The target is a helix-turn-helix domain-containing protein from Halobacillus.

Target sequence: MEKDYDVKVRKAVGRKIKQLREEKGISQEEFAYLVGIDRTYISFIERGRRAPRLPMLYRIANVLEVPASSLVVEVKETPDNNR

Starting antibody Fv, with heavy and light chains each numbered sequentially: VH: DVQLQESGPSLVKPSQTLSLTCSVTGDFFEGNRWSWIRKFPGNRLEYMGYVFYDGLLGYNPSLKSRISITRDTSKNQYYLDLNSVTTEDTATYYCANNQGQYWGQGTLVTVSA VL: DIVLTQSPATLSVTPGNSVSLSCRASQSISKYLHWYQQKSHESPRLLIKYASTLLSGIPSRFSGSGSGTDFTLSINSVETEDFGMYFCQQDKSEPYTFGGGTKLEIK

All structures and outcomes below are computed predictions, and none has been measured in the lab.

## Mutant 1

Heavy L56->G and light Y50->S together are predicted to strengthen binding. In CDR-H2, L56 lies against target Y41, F44 and R50, whereas glycine only grazes R50. In CDR-L2, serine gives up the tyrosine's packing on target R39 but adds a hydrogen bond to target E29. Heavy E30 also replaces heavy D54 as the hydrogen-bond partner of target Y41. Neither bulky side chain appears essential, though the credit cannot be divided. The pair becomes the working design.

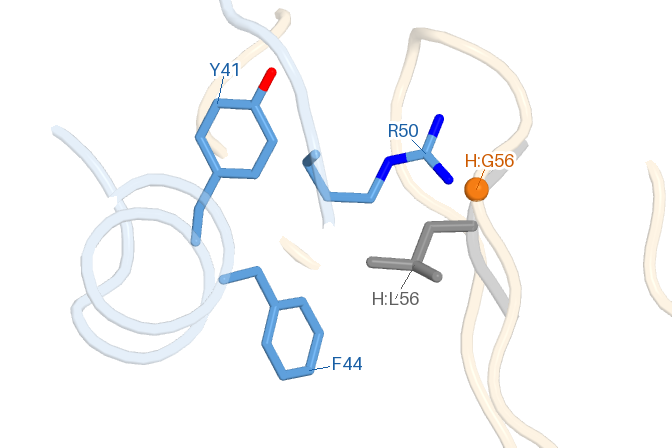
Heavy L56->G near target Y41, F44 and R50, with the old side chain gray, the new one orange and target residues blue. The close-ups each come from a single predicted structure, whose polar contacts are dashed; the text follows the consensus of the predictions, so the two can differ.

## Mutant 2

The predicted effect of heavy R33->N with heavy Q99->R is negative. R33 in CDR-H1 forms a salt bridge with target D38 and a hydrogen bond to target T40, and the shorter, neutral asparagine makes neither. The new CDR-H3 arginine rests against target I37 and D38 without restoring the salt bridge, whose loss is a plausible cause. Both substitutions are dropped.

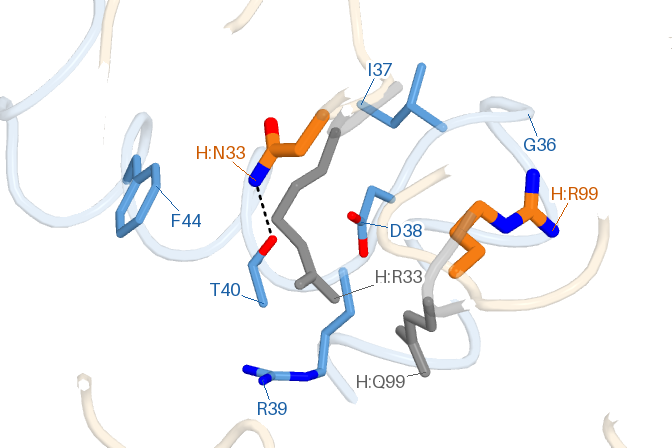
Heavy Q99->R and R33->N beside target I37, D38, R39 and T40.

## Mutant 3

Heavy E30->R is predicted to weaken binding. This CDR-H1 glutamate pairs with target R53, hydrogen-bonds to its backbone and to target Y41, and touches target M56. Arginine loses these contacts and brings a positive charge close to R53, probably turning attraction into repulsion. E30 stays.

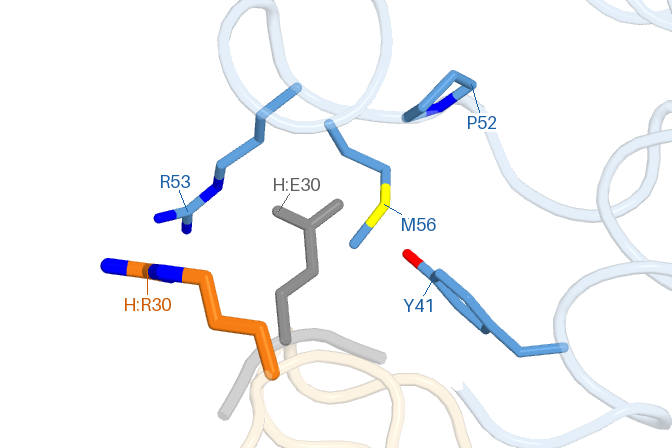
Heavy E30->R with target Y41, P52, R53 and M56.

## Mutant 4

Heavy Y50->F has a large positive predicted effect. The CDR-H2 ring packs against target F44 with or without its hydroxyl. Nearby, light E94 now also meets F44 and heavy D54 regains its hydrogen bond to target Y41, while heavy F29 leaves target M56 and R59. Removing a polar group may let the binder settle better around the hydrophobic F44 ring. F50 joins the working design.

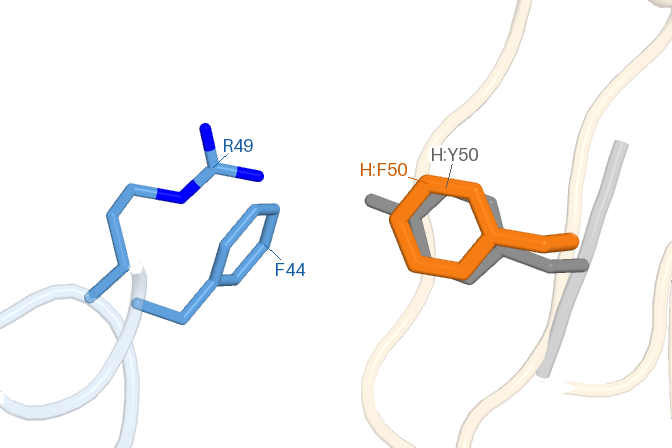
Heavy Y50->F next to target F44 and R49.

## Mutant 5

Combining heavy N32->G with light K92->D gives a positive predicted effect. Neither position makes much contact: G32 in CDR-H1 just brushes target D38, and light 92 in CDR-L3 sits at the fringe of target R39 before and after. Elsewhere, heavy Y53 gains packing on target Y41 and M56, heavy D54 adds a backbone hydrogen bond with target R53, and heavy E30 leaves M56. The benefit may be indirect, through loop shape or a more suitable charge near R39. Both substitutions are carried forward.

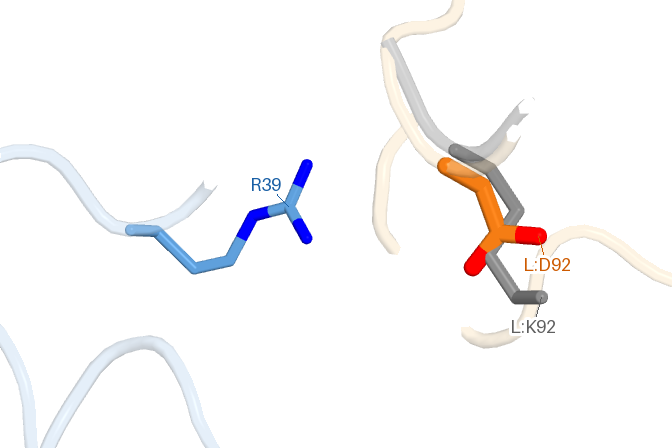
Light K92->D near target R39.

## Mutant 6

Light Y96->V is predicted to weaken binding considerably. The CDR-L3 tyrosine reaches target T40, while valine has no lasting contact with the target. Heavy Y53 also comes away from target Y41 and M56, suggesting that the large ring helps seat the wider interface. Y96 is retained.

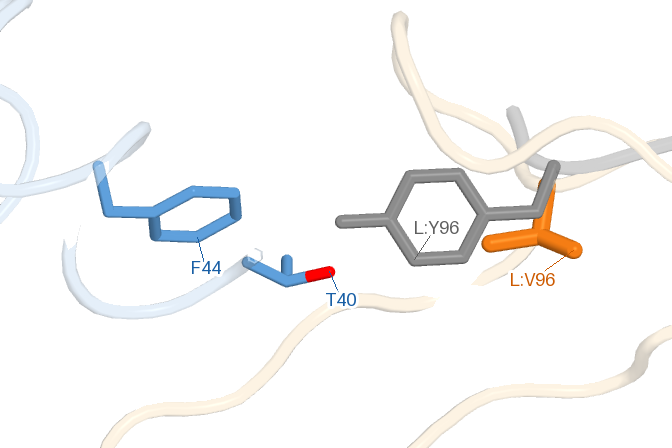
Light Y96->V with target T40 and F44.

## Mutant 7

For heavy F52->K, the predicted effect is strongly negative. F52 in CDR-H2 nestles against target T40, Y41 and F44. Lysine only skims target D38 and T40, and the antibody adopts a different pose. A flexible, charged side chain is probably a poor replacement for a ring on this aromatic patch, and F52 remains.

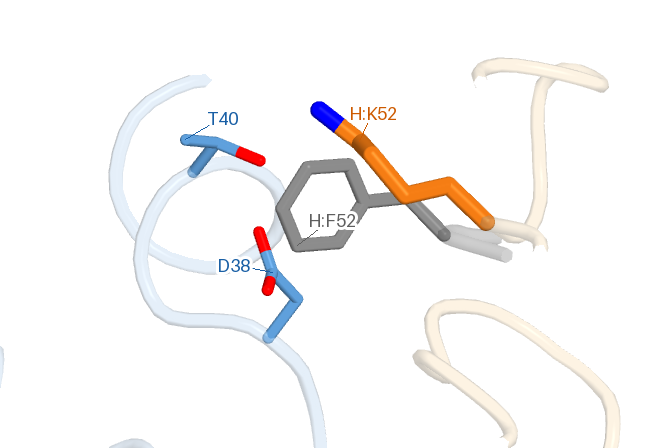
Heavy F52->K near target D38 and T40, with the old binder laid onto the new pose.

## Mutant 8

Heavy G56->N plus light E94->R is predicted to weaken binding sharply. Asparagine adds packing against target R50. In CDR-L3, arginine still touches target F44, but it loses the glutamate's salt bridges to target R47 and R49 and puts a like charge beside R49. Charge reversal is the likelier culprit, although it is not tested alone. Neither substitution is kept.

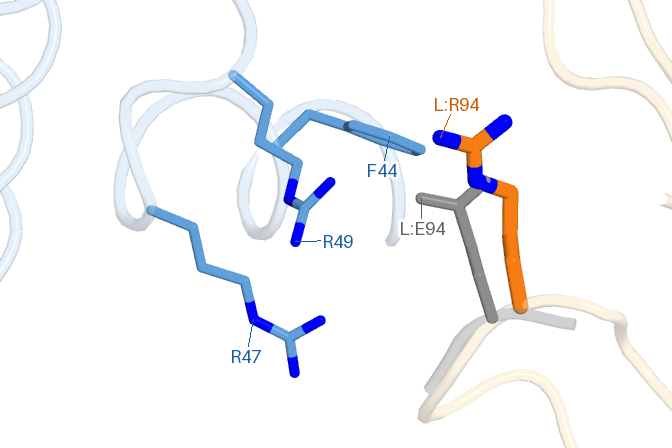
Light E94->R facing target F44, R47 and R49.

## Mutant 9

With heavy L57->W and light S50->L, the predicted effect is negative. Heavy 57, at the edge of the interface in CDR-H2, gains a backbone hydrogen bond to target R49. Light L50 touches target E29 but cannot hydrogen-bond as serine does, and light K31 loses its salt bridge to E29 too. That carboxylate seems to prefer polar partners. The working design is unchanged.

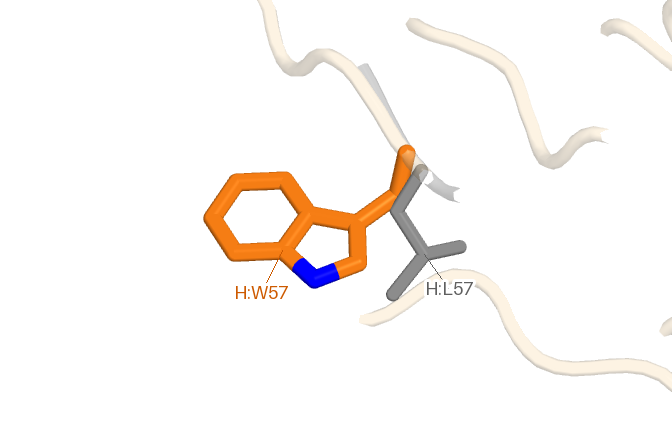
Heavy L57->W, with no target residue close enough to be drawn.

## Mutant 10

Light K31->F together with light E94->R has a large negative predicted effect. Phenylalanine in CDR-L1 forfeits the lysine's salt bridge with target E29 and finds no stable contact. R94 again replaces salt bridges to target R47 and R49 with a like charge near R49. Either loss of charge pairing could contribute, and the mutant is set aside.

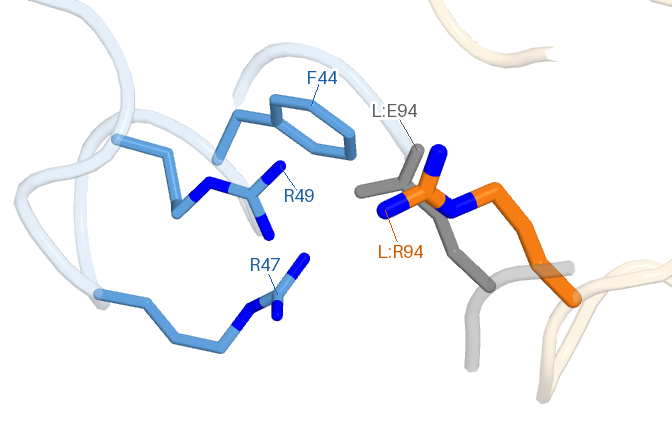
Light E94->R alongside target F44, R47 and R49.

## Mutant 11

Heavy F50->W and light D91->E are jointly predicted to weaken binding greatly. Tryptophan keeps contact with target F44 and extends to target T40. In CDR-L3, glutamate preserves D91's backbone hydrogen bond to target R39 but loses its salt bridge to R39 and its packing on T40. Since the charge is the same, reach and geometry may matter, though the bulkier ring could also be responsible. Both are discarded.

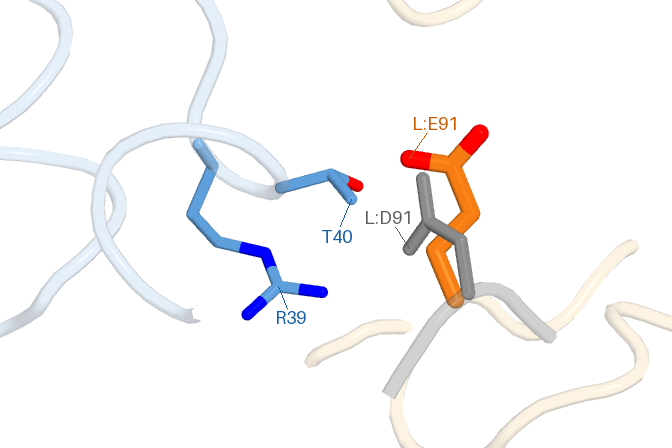
Light D91->E with target R39 and T40.

## Mutant 12

The predicted effect of light D91->A with light Y96->G is strongly negative. These substitutions remove the carboxylate that pairs with target R39 and two side chains that rest on target T40. No reliable pose emerges, so the new contacts cannot be described. The working design stands.

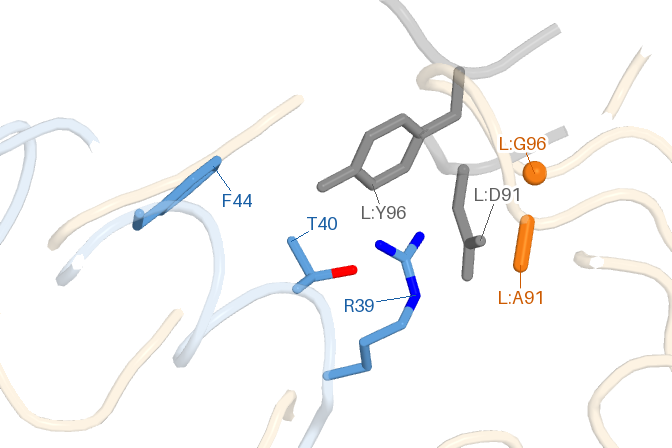
Light D91->A and Y96->G near target R39, T40 and F44.

## Mutant 13

Pairing light Y32->N with light D91->S is predicted to weaken binding markedly. Y32 in CDR-L1 lies against target R39 and hydrogen-bonds to the backbone of target Q28, whereas asparagine merely grazes target E29. S91 keeps only the backbone hydrogen bond to R39. The pose shifts and heavy F50 leaves target F44, perhaps because R39 is no longer held by a ring and an acid. The pair is not adopted.

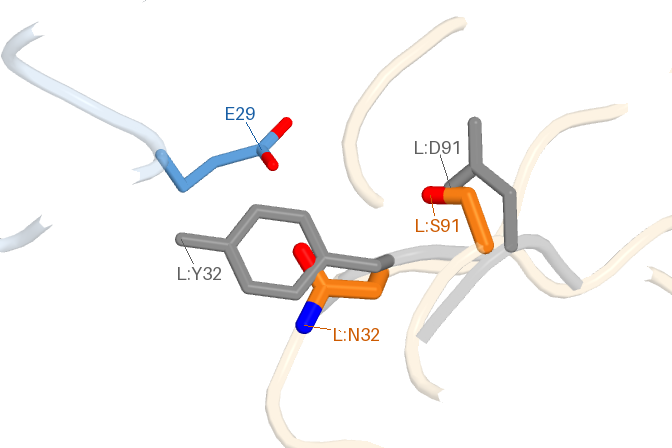
Light Y32->N and D91->S near target E29, with the old binder laid onto the new pose.

## Mutant 14

Light Y32->L with light D91->N has a large negative predicted effect. Leucine maintains packing on target R39 but loses the hydrogen bond to target Q28. Asparagine is close to aspartate in shape and keeps the backbone hydrogen bond to R39, yet cannot form the salt bridge. Shape alone appears insufficient here, so Y32 and D91 stay.

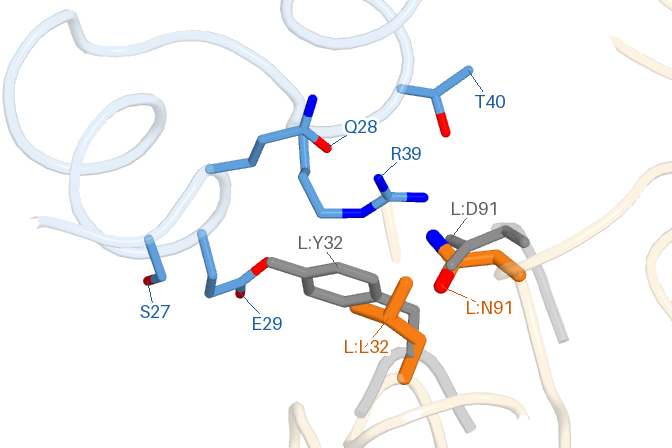
Light Y32->L and D91->N with target Q28, E29, R39 and T40.

## Mutant 15

Heavy L57->P leaves predicted binding about the same. Leucine only brushes target F44 and R49, so proline has little contact to lose. Heavy D54 drops its backbone hydrogen bond with target R50, while heavy R71 no longer sits close to the like-charged target R53, and these changes may cancel. The working design keeps L57.

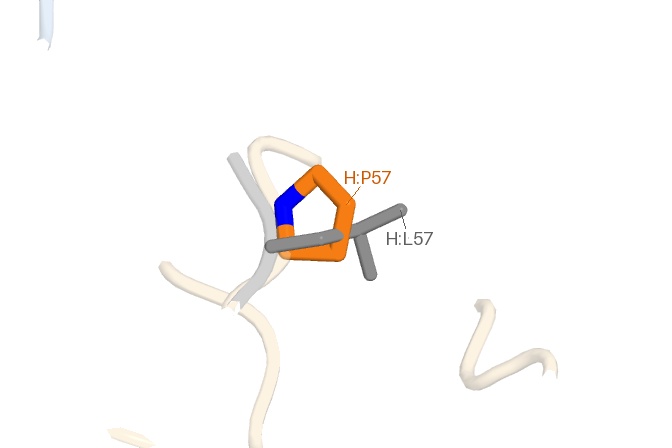
Heavy L57->P, where no target residue lies near enough to be drawn.

## Mutant 16

Heavy F52->L combined with light D91->H is predicted to weaken binding substantially. Leucine still meets target Y41 and F44 but no longer target T40. Histidine retains the backbone hydrogen bond to target R39, without the salt bridge or the T40 packing. New contacts to T40 from heavy F50 and light Y96 apparently do not compensate, and neither substitution is retained.

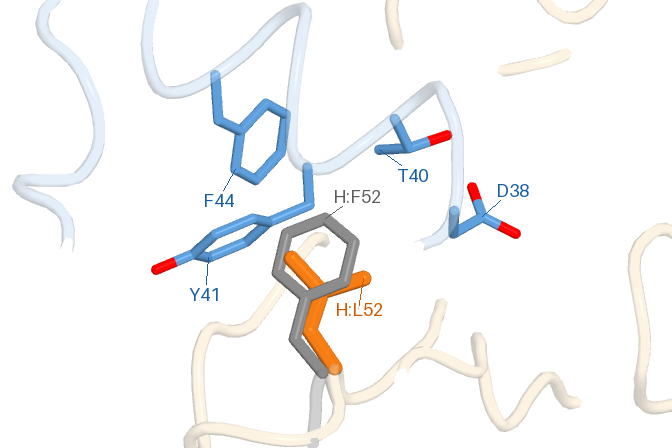
Heavy F52->L with target D38, T40, Y41 and F44.

## Final design and target preferences

The best design overall is mutant 5, carrying heavy N32->G, Y50->F and L56->G with light Y50->S and K92->D. It is predicted to bind far better than the starting antibody, with a confidently modelled interface.

Final sequence: VH: DVQLQESGPSLVKPSQTLSLTCSVTGDFFEGGRWSWIRKFPGNRLEYMGFVFYDGGLGYNPSLKSRISITRDTSKNQYYLDLNSVTTEDTATYYCANNQGQYWGQGTLVTVSA VL: DIVLTQSPATLSVTPGNSVSLSCRASQSISKYLHWYQQKSHESPRLLIKSASTLLSGIPSRFSGSGSGTDFTLSINSVETEDFGMYFCQQDDSEPYTFGGGTKLEIK

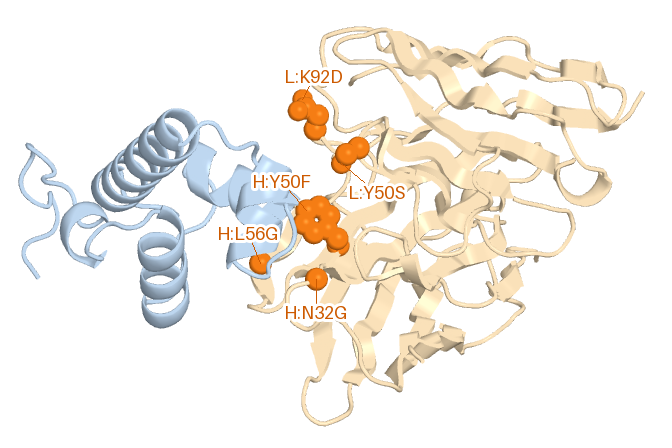
The final complex, with the target pale blue, the binder pale orange and side chains that differ from the start as orange spheres.

The predictions favor aromatic packing on the target's T40, Y41 and F44 helix face, supplied by heavy F50, F52 and Y53 and light Y96. Phenylalanine is preferred to tyrosine at heavy 50. Small residues suffice at heavy 56 and light 50, and heavy 57 tolerates proline.

Around this patch, they favor complementary charges: light D91, backed by the light Y32 ring, for target R39; light E94 for target R47 and R49; heavy D54 for target R50; heavy R33 for target D38; and light K31, with the light S50 hydroxyl, for target E29. Every mutant that replaces light D91 has a strongly negative predicted effect, although each carries a second substitution.

The changes to avoid, by these predictions, are arginine at heavy 30 or light 94 where it faces the target's own arginines, lysine at heavy 52, a small side chain at light 96, and trading salt bridges for extra packing.